The target was a plasmid stabilization protein from Spirochaetota, possibly a single domain of a longer chain. Its sequence: MNLKYDKTFYNDLKKIKDKSLKNQIISMIEGIKNSSHFGEIKNIKKMTGYSVYYRIKLGDYRIGIKLENPTTVVLVRFNHRKDIYRNFP

The binder was a nanobody, a single antibody domain with three variable loops, CDR1 to CDR3. Its starting sequence: QVKLEESGGGLVQAGRSLRLSCAASEHISSFLEMGWFRQAPGKERESVAVIIISSNQTSYADSVKGRFTISRDNAKKTLYLQMNSLKPEDTAVYYCAAVDSEYPSRTSWGQGTQVTVSS

Here is the predicted structure of the unmutated complex.
Amino acid sequence: MNLKYDKTFYNDLKKIKDKSLKNQIISMIEGIKNSSHFGEIKNIKKMTGYSVYYRIKLGDYRIGIKLENPTTVVLVRFNHRKDIYRNFP
Amino acid sequence: QVKLEESGGGLVQAGRSLRLSCAASEHISSFLEMGWFRQAPGKERESVAVIIISSNQTSYADSVKGRFTISRDNAKKTLYLQMNSLKPEDTAVYYCAAVDSEYPSRTSWGQGTQVTVSS
Repeated sequence: MNLKYDKTFYNDLKKIKDKSLKNQIISMIEGIKNSSHFGEIKNIKKMTGYSVYYRIKLGDYRIGIKLENPTTVVLVRFNHRKDIYRNFP
Repeated sequence: QVKLEESGGGLVQAGRSLRLSCAASEHISSFLEMGWFRQAPGKERESVAVIIISSNQTSYADSVKGRFTISRDNAKKTLYLQMNSLKPEDTAVYYCAAVDSEYPSRTSWGQGTQVTVSS
């Protein structure tokens, strides 16, 4: 999978100080890069009412993504589970 | 449970054509993505052709571009792979896959159909 990173995703990550959480995010990103199709992406669920917007669960956090084409995923948001449905897409 | 059944494989001479079919037990509109994958003996399974159902966007492996075409018939709940100008390197078991739209990790796979291309 090819990854693109939206400006909002970078801005969300700047707020993170927890090294363990940063490492978990890196591992999740590598998991997406190494996936050969969308079905290999773990802990993924559709955003209700949208055809190509999904979220990935990472503990109490959610990564908002867009499935741009069969080979490309855009990382858009990183929020706590309480905030993601308000802020994403 | 989604059931996928491939057909149309066989033994064929290089340069000839085959058309694979994948019959689904559900309407294709219920999937995020469908595709064809293949695995040769001793190799990892690889993507051949995929289609995002909502947009009809397709992607092909470089090795099959211009020779293979993915298509679908929603009324028949069937995905197709038209394979033209077949080469011995295309010899593999071909699998149909359907990615669930709500939970993509719930991917369904067919049993596979053997394609053997002789020189």

The site on the target spanned helical residues Phe38 and Gly39; strand residues Ile44, Lys45, Lys46, Tyr54, Leu67, Glu68 and Asn69; and loop residues His37, Ile41, Val52, Pro70 and Thr71. Numbering runs sequentially along each chain, not by an antibody scheme.

All structures here were modelled, so every effect on binding is a prediction rather than a measurement. Each round made one or more swaps in the incumbent, the best design up to that point, and compared the result with it.

## Round 1: S101F

S101F was predicted to diminish binding sharply. The binder's Ser101, in CDR3, had hydrogen-bonded through its backbone to the target's Tyr54. With phenylalanine there, no reliable bound arrangement emerged. A swap leaves the backbone atoms available, so the likely trouble was fitting a bulky ring beside that bond.

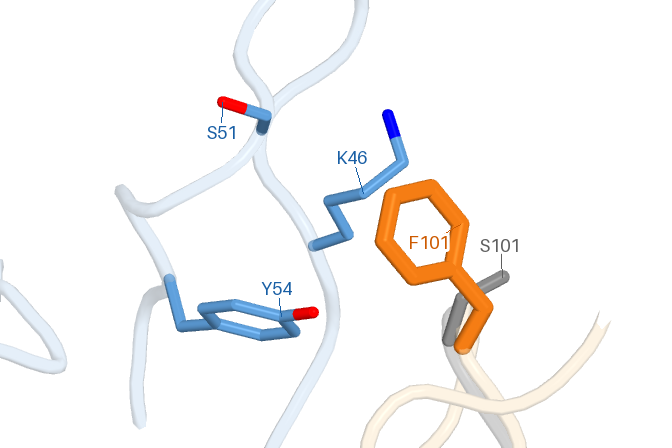
S101F near the target's Lys46, Ser51 and Tyr54, with the old side chain gray, the new one orange and target residues blue. Here and below, any dashes link polar atoms that lie close in one sampled model; the text goes by what most predictions agree on, which may be fewer bonds.

## Round 2: E102D

With E102D, computed binding went down. Glu102 in CDR3 had engaged the target's Lys46 through a backbone-to-backbone hydrogen bond, side-chain packing and a salt bridge. Aspartate kept only the backbone bond. It carries the same charge but is one carbon shorter, which suggested that reach mattered here.

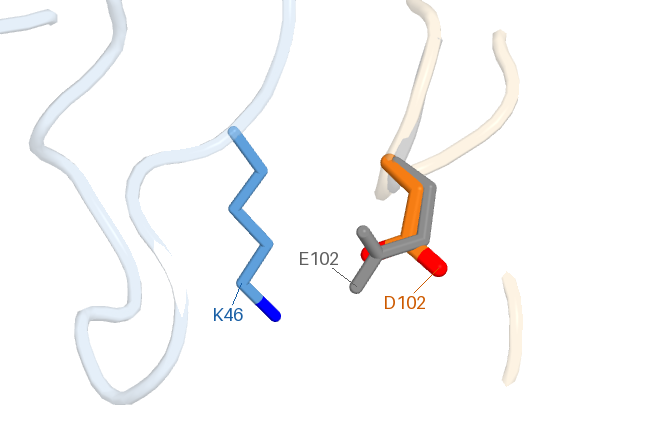
E102D beside the target's Lys46.

## Round 3: S54D

S54D left computed binding essentially unchanged. The binder's Ser54, in CDR2, had only grazed the target's Ser51 and Val52, and aspartate grazed just Ser51. The position seemed too peripheral for a new charge to matter, and the swap was not kept.

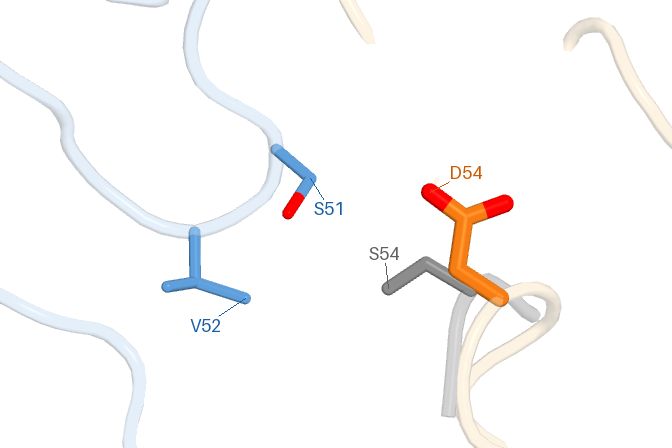
S54D near the target's Ser51 and Val52.

## Round 4: T58N + P104K

The modelled interaction got much weaker with T58N + P104K. Position 58 in CDR2 brushed the target's Pro70 before and after. In CDR3, Pro104 had rested against the target's Ile44 and Tyr54, whereas lysine found no lasting partner.

The binder also shifted. Its Leu32, Glu33 and Ile52 lost contacts with the target's Leu67, Phe38 and Asn69, respectively, while Ile52 picked up Leu67 and Tyr103 picked up Asn43 and Ile44. Losing the compact proline was the likelier cause, though the pairing left that unproven.

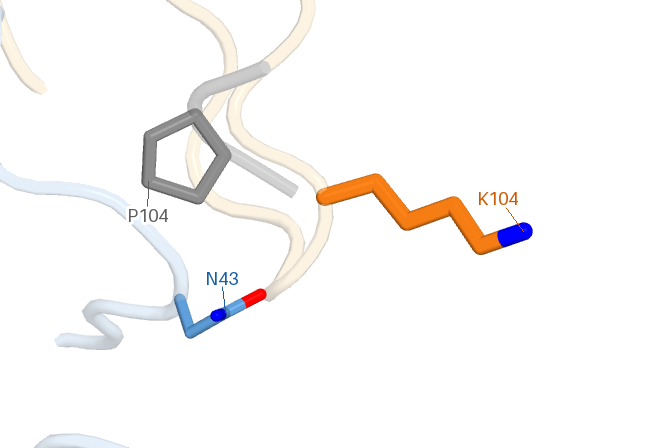
P104K near the target's Asn43, with the old binder laid onto the new pose.

## Round 5: L32Y + E102R

L32Y + E102R was predicted to diminish binding greatly, and the variant had no convincing placement. Leu32 in CDR1 had nestled against the target's Phe38, Tyr54 and Leu67, a hydrophobic patch that tyrosine might have crowded. Arginine at binder position 102 would have put a positive charge next to the target's Lys46. Either swap could have been responsible.

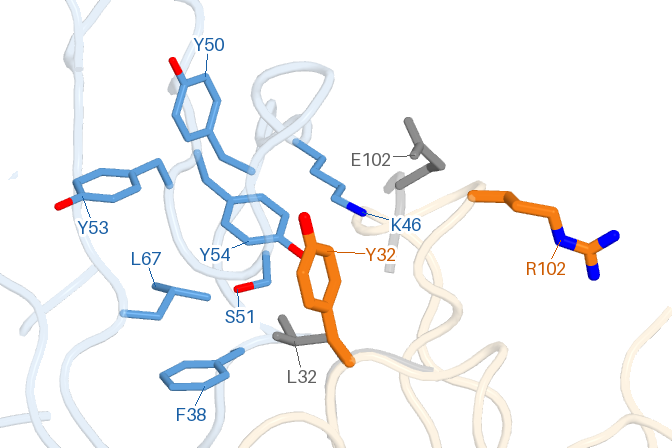
L32Y + E102R laid onto the earlier design's pose, with target residues including Phe38, Lys46, Tyr54 and Leu67.

## Round 6: S105L

Computed binding fell steeply with S105L. Ser105 in CDR3 had made only glancing contact with the target's Gly39, Ile41 and Ile44, yet the leucine variant could not be placed with confidence. Light contact need not mean spare room: serine may have occupied a gap too narrow for leucine.

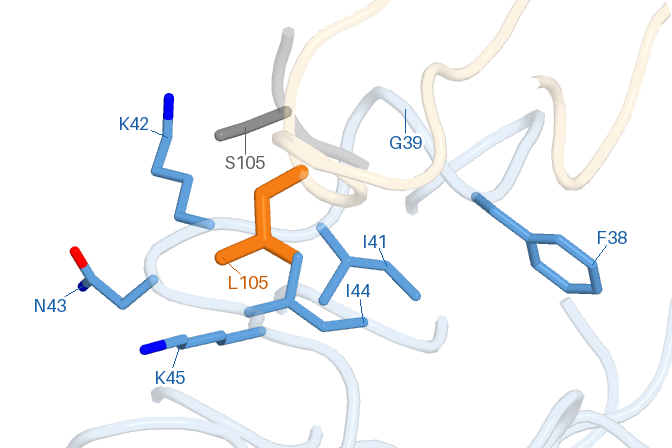
S105L laid onto the earlier design's pose, beside target residues including Gly39, Ile41 and Ile44.

## Round 7: I52P

I52P made the modelled interaction far weaker, leaving no dependable pose. The binder's Ile52, in CDR2, had lain against the target's Phe38, Asn69 and Pro70. Proline reaches less far and lacks a backbone NH, so it may have both removed packing and distorted the loop's base.

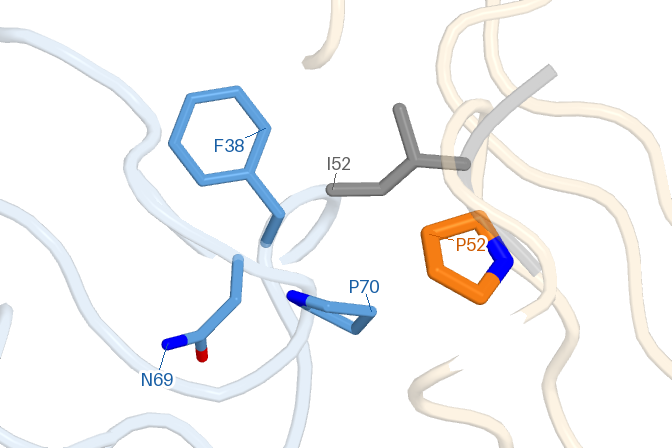
I52P beside the target's Phe38, Asn69 and Pro70.

## Round 8: S59R + S101N

Under S59R + S101N, computed binding went down. Ser59 in CDR2 had sat against the target's Pro70; arginine instead met Thr71 and hydrogen-bonded to the backbone of Ser36. The binder's Asn101 kept the backbone bond to the target's Tyr54, added a second bond to it and touched Lys46.

Elsewhere, the binder's Glu33 gained a hydrogen bond to the target's His37 but left Phe38, while its Val50 and Ile52 lost the target's Pro70 and Asn69, respectively. The new polar contacts apparently did not repay the lost packing.

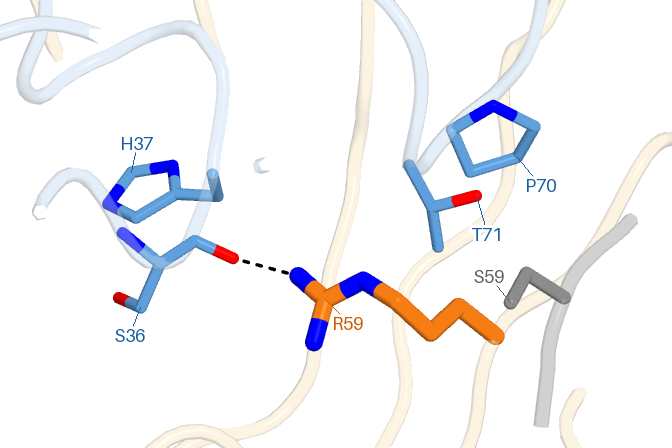
S59R with the target's Ser36, His37, Pro70 and Thr71.

## Round 9: L32G + Y103L

A large drop in computed binding followed L32G + Y103L, and no credible complex formed. Glycine removed the binder side chain that had covered the target's Phe38, Tyr54 and Leu67. In CDR3, Tyr103 had packed against and hydrogen-bonded to the target's Lys45, and leucine has no polar side-chain group. Both losses plausibly hurt, but their shares could not be separated.

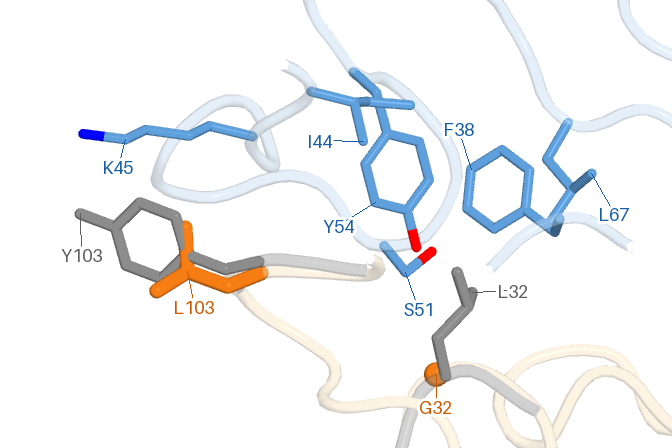
L32G + Y103L near target residues including Phe38, Lys45, Tyr54 and Leu67.

## Round 10: V50W

V50W was predicted to diminish binding severely. Val50 in CDR2 had pressed against the target's Pro70, and with tryptophan the binder's placement became uncertain. Aromatic rings often stack well on proline, but this one probably needed more space than valine had left.

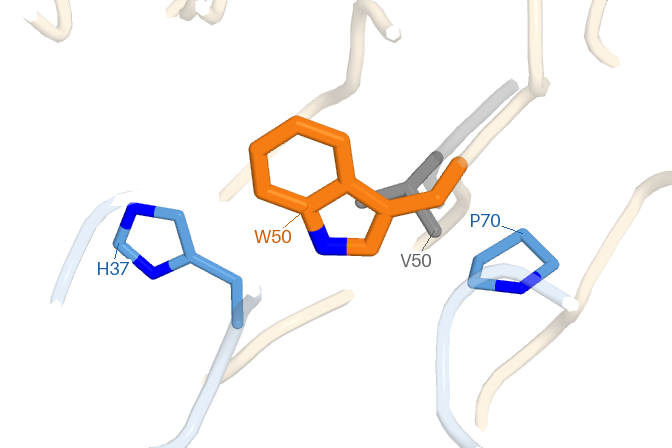
V50W near the target's His37 and Pro70.

## Round 11: S105E

The modelled interaction became much weaker with S105E. In place of serine's light touch on the target's Gly39, Ile41 and Ile44, glutamate gave no trustworthy pose. Both a greasy and a charged replacement had now fared badly at binder position 105, pointing to size as the shared problem.

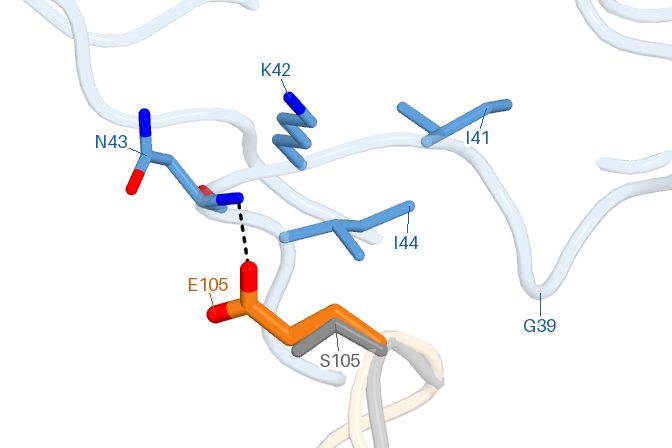
S105E beside target residues including Gly39, Ile41 and Ile44.

## Round 12: P104G

P104G sent computed binding far down, with no well-defined complex. Glycine removed the ring that had fitted against the target's Ile44 and Tyr54, and probably loosened CDR3 too. This single swap showed that the modelled interface was sensitive to losing the binder's Pro104, as round 4 had hinted.

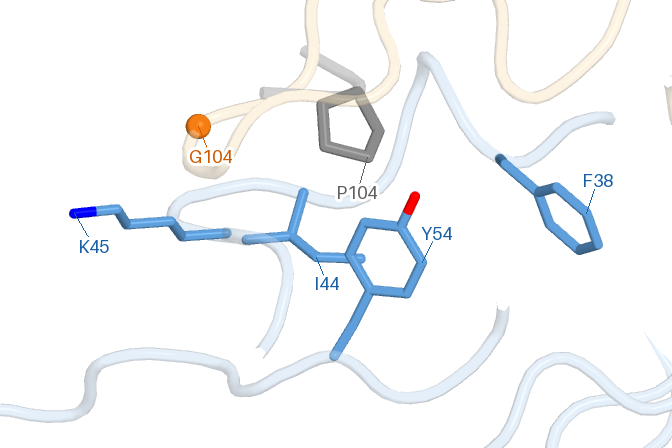
P104G laid onto the earlier design's pose, with the target's Phe38, Ile44, Lys45 and Tyr54.

## Round 13: I52L

I52L was predicted to boost binding, and the variant became the incumbent. Leucine touched the same target residues as isoleucine: Phe38, Asn69 and Pro70. Meanwhile, the binder's Glu102 lost its packing and salt bridge with the target's Lys46. The contacts did not explain the gain, although leucine's different branching may have fitted more comfortably. The salt bridge was apparently dispensable.

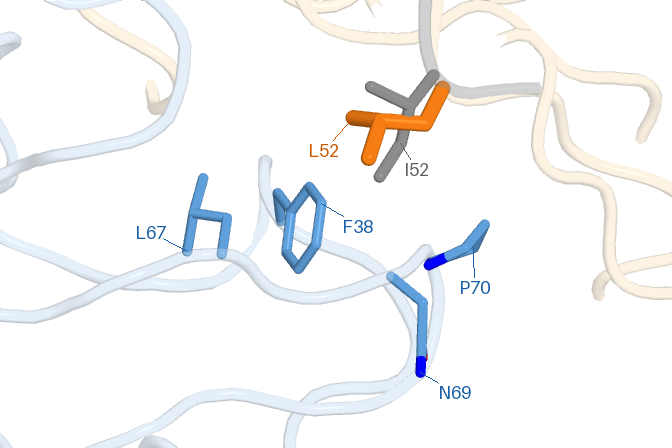
I52L with the target's Phe38, Leu67, Asn69 and Pro70.

## Round 14: E33L + T107V

With E33L + T107V, the modelled interaction got stronger, and both swaps joined I52L in the incumbent. Glu33 in CDR1 had touched only the target's Phe38; leucine reached Leu67 and Pro70 as well. In CDR3, Thr107 had skimmed the target's His37 and Gly39, whereas valine settled against Gly39.

The binder's Glu102 regained packing on the target's Lys46, and Pro104 added Phe38, while Leu52 lost Phe38 and Val99 lost Gly39. Both swaps put nonpolar groups against a largely nonpolar surface, a plausible source of the gain, though neither was tested alone.

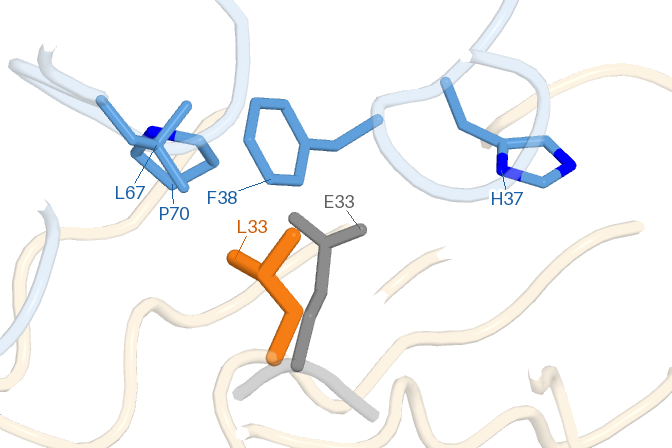
E33L with the target's His37, Phe38, Leu67 and Pro70.

## Round 15: L52N + P104S

Computed binding dropped sharply with L52N + P104S, and no reliable pose remained. In the incumbent, the binder's Leu52 lay against the target's Val52, Asn69 and Pro70, and its Pro104 against Phe38, Ile44 and Tyr54. Two nonpolar contact residues became polar at once. Round 12 made the proline a suspect, leaving asparagine's own effect unknown.

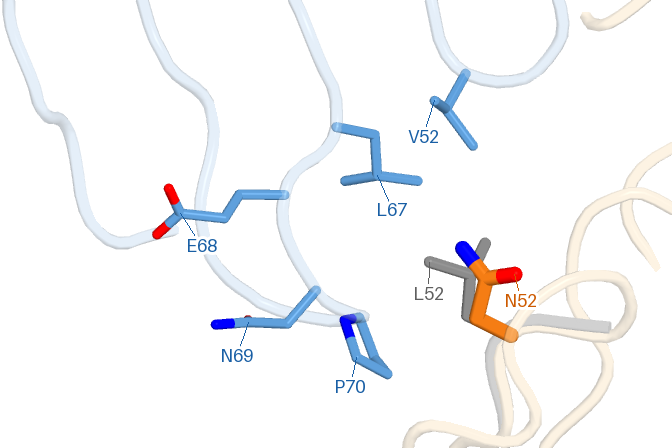
L52N laid onto the earlier design's pose, beside target residues including Val52, Asn69 and Pro70.

## Round 16: V99I

V99I made no clear difference to computed binding, so the incumbent stayed. Val99 in CDR3 no longer had a consistent target contact, and the longer isoleucine reached the target's Phe38. The added contact may have counted for little because other binder residues already covered that ring.

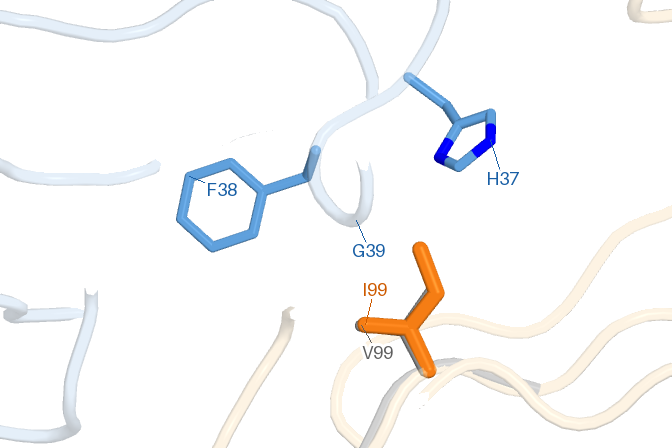
V99I near the target's His37, Phe38 and Gly39.

## Round 17: L32S + Y103K

L32S + Y103K left the modelled interaction far weaker. Serine at binder position 32 only brushed the target's Phe38 and Tyr54 and missed Leu67, all of which leucine had covered. Lysine at 103 merely grazed the target's Ile44 and Lys45, losing tyrosine's packing on Lys45 and bringing like charges together.

The binder's Ser101 also lost its bond to the target's Tyr54. Gains elsewhere did not compensate: its Leu52 met the target's Leu67, its Val99 met Gly39, and its Glu102 restored the salt bridge to Lys46.

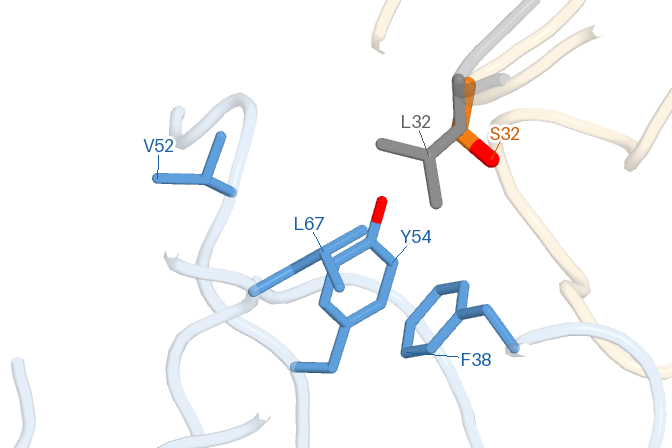
L32S with the target's Phe38, Val52, Tyr54 and Leu67.

## Round 18: L33N

L33N was predicted to diminish binding greatly. The binder's Leu33 had fitted against the target's Phe38, Leu67 and Pro70, while asparagine hardly reached the first two and lost the third. The side chains are similar in size, so the result suggested that nonpolar character was what suited this spot.

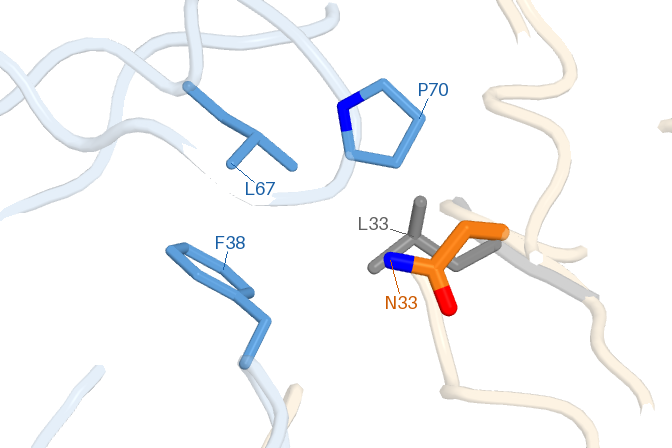
L33N beside the target's Phe38, Leu67 and Pro70.

## The final design and what the target favors

The best design came from round 14 and carried E33L + I52L + T107V. Its predicted binding was far stronger than the starting design's, and its interface was modelled with confidence. Its sequence: QVKLEESGGGLVQAGRSLRLSCAASEHISSFLLMGWFRQAPGKERESVAVILISSNQTSYADSVKGRFTISRDNAKKTLYLQMNSLKPEDTAVYYCAAVDSEYPSRVSWGQGTQVTVSS

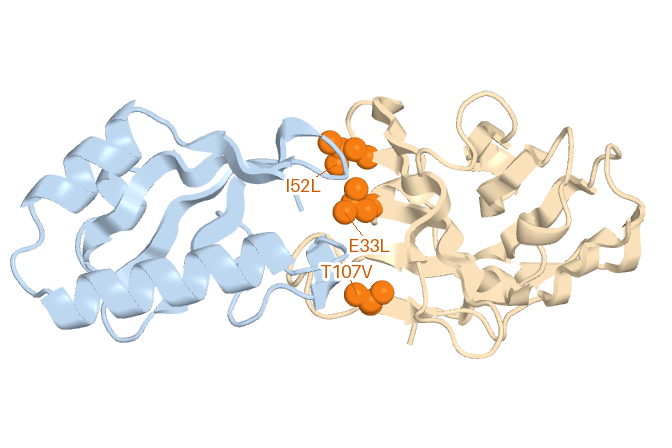
The final complex, with the target pale blue, the binder pale orange and side chains that differ from the start shown as orange spheres.

The predictions favor closely fitted nonpolar cover for the target's Phe38, Tyr54, Leu67 and Pro70. Leucines at binder positions 32, 33 and 52 supplied much of it, with Val50 against Pro70 and Val107 against Gly39. Support was clearest at 33 and 52, since position 32 was only ever changed alongside another. The binder's Phe37 on the target's His37, and its Gln57 bonded to the backbone of Glu68, went untested.

In CDR3, the predictions favor rigid Pro104 against the target's Phe38, Ile44 and Tyr54, with small serines at 101 and 105. They also favor keeping Tyr103 against the target's Lys45 and Glu102 against Lys46, where the backbone bond and packing persisted in the final design without a salt bridge.

The changes to avoid, according to these models, are bulky side chains at binder positions 50, 101 and 105, proline at 52, loss of proline at 104, a shortened acid at 102 and a polar residue at 33. Extra hydrogen bonds or salt bridges did not rescue predicted binding in variants that gave up nonpolar packing.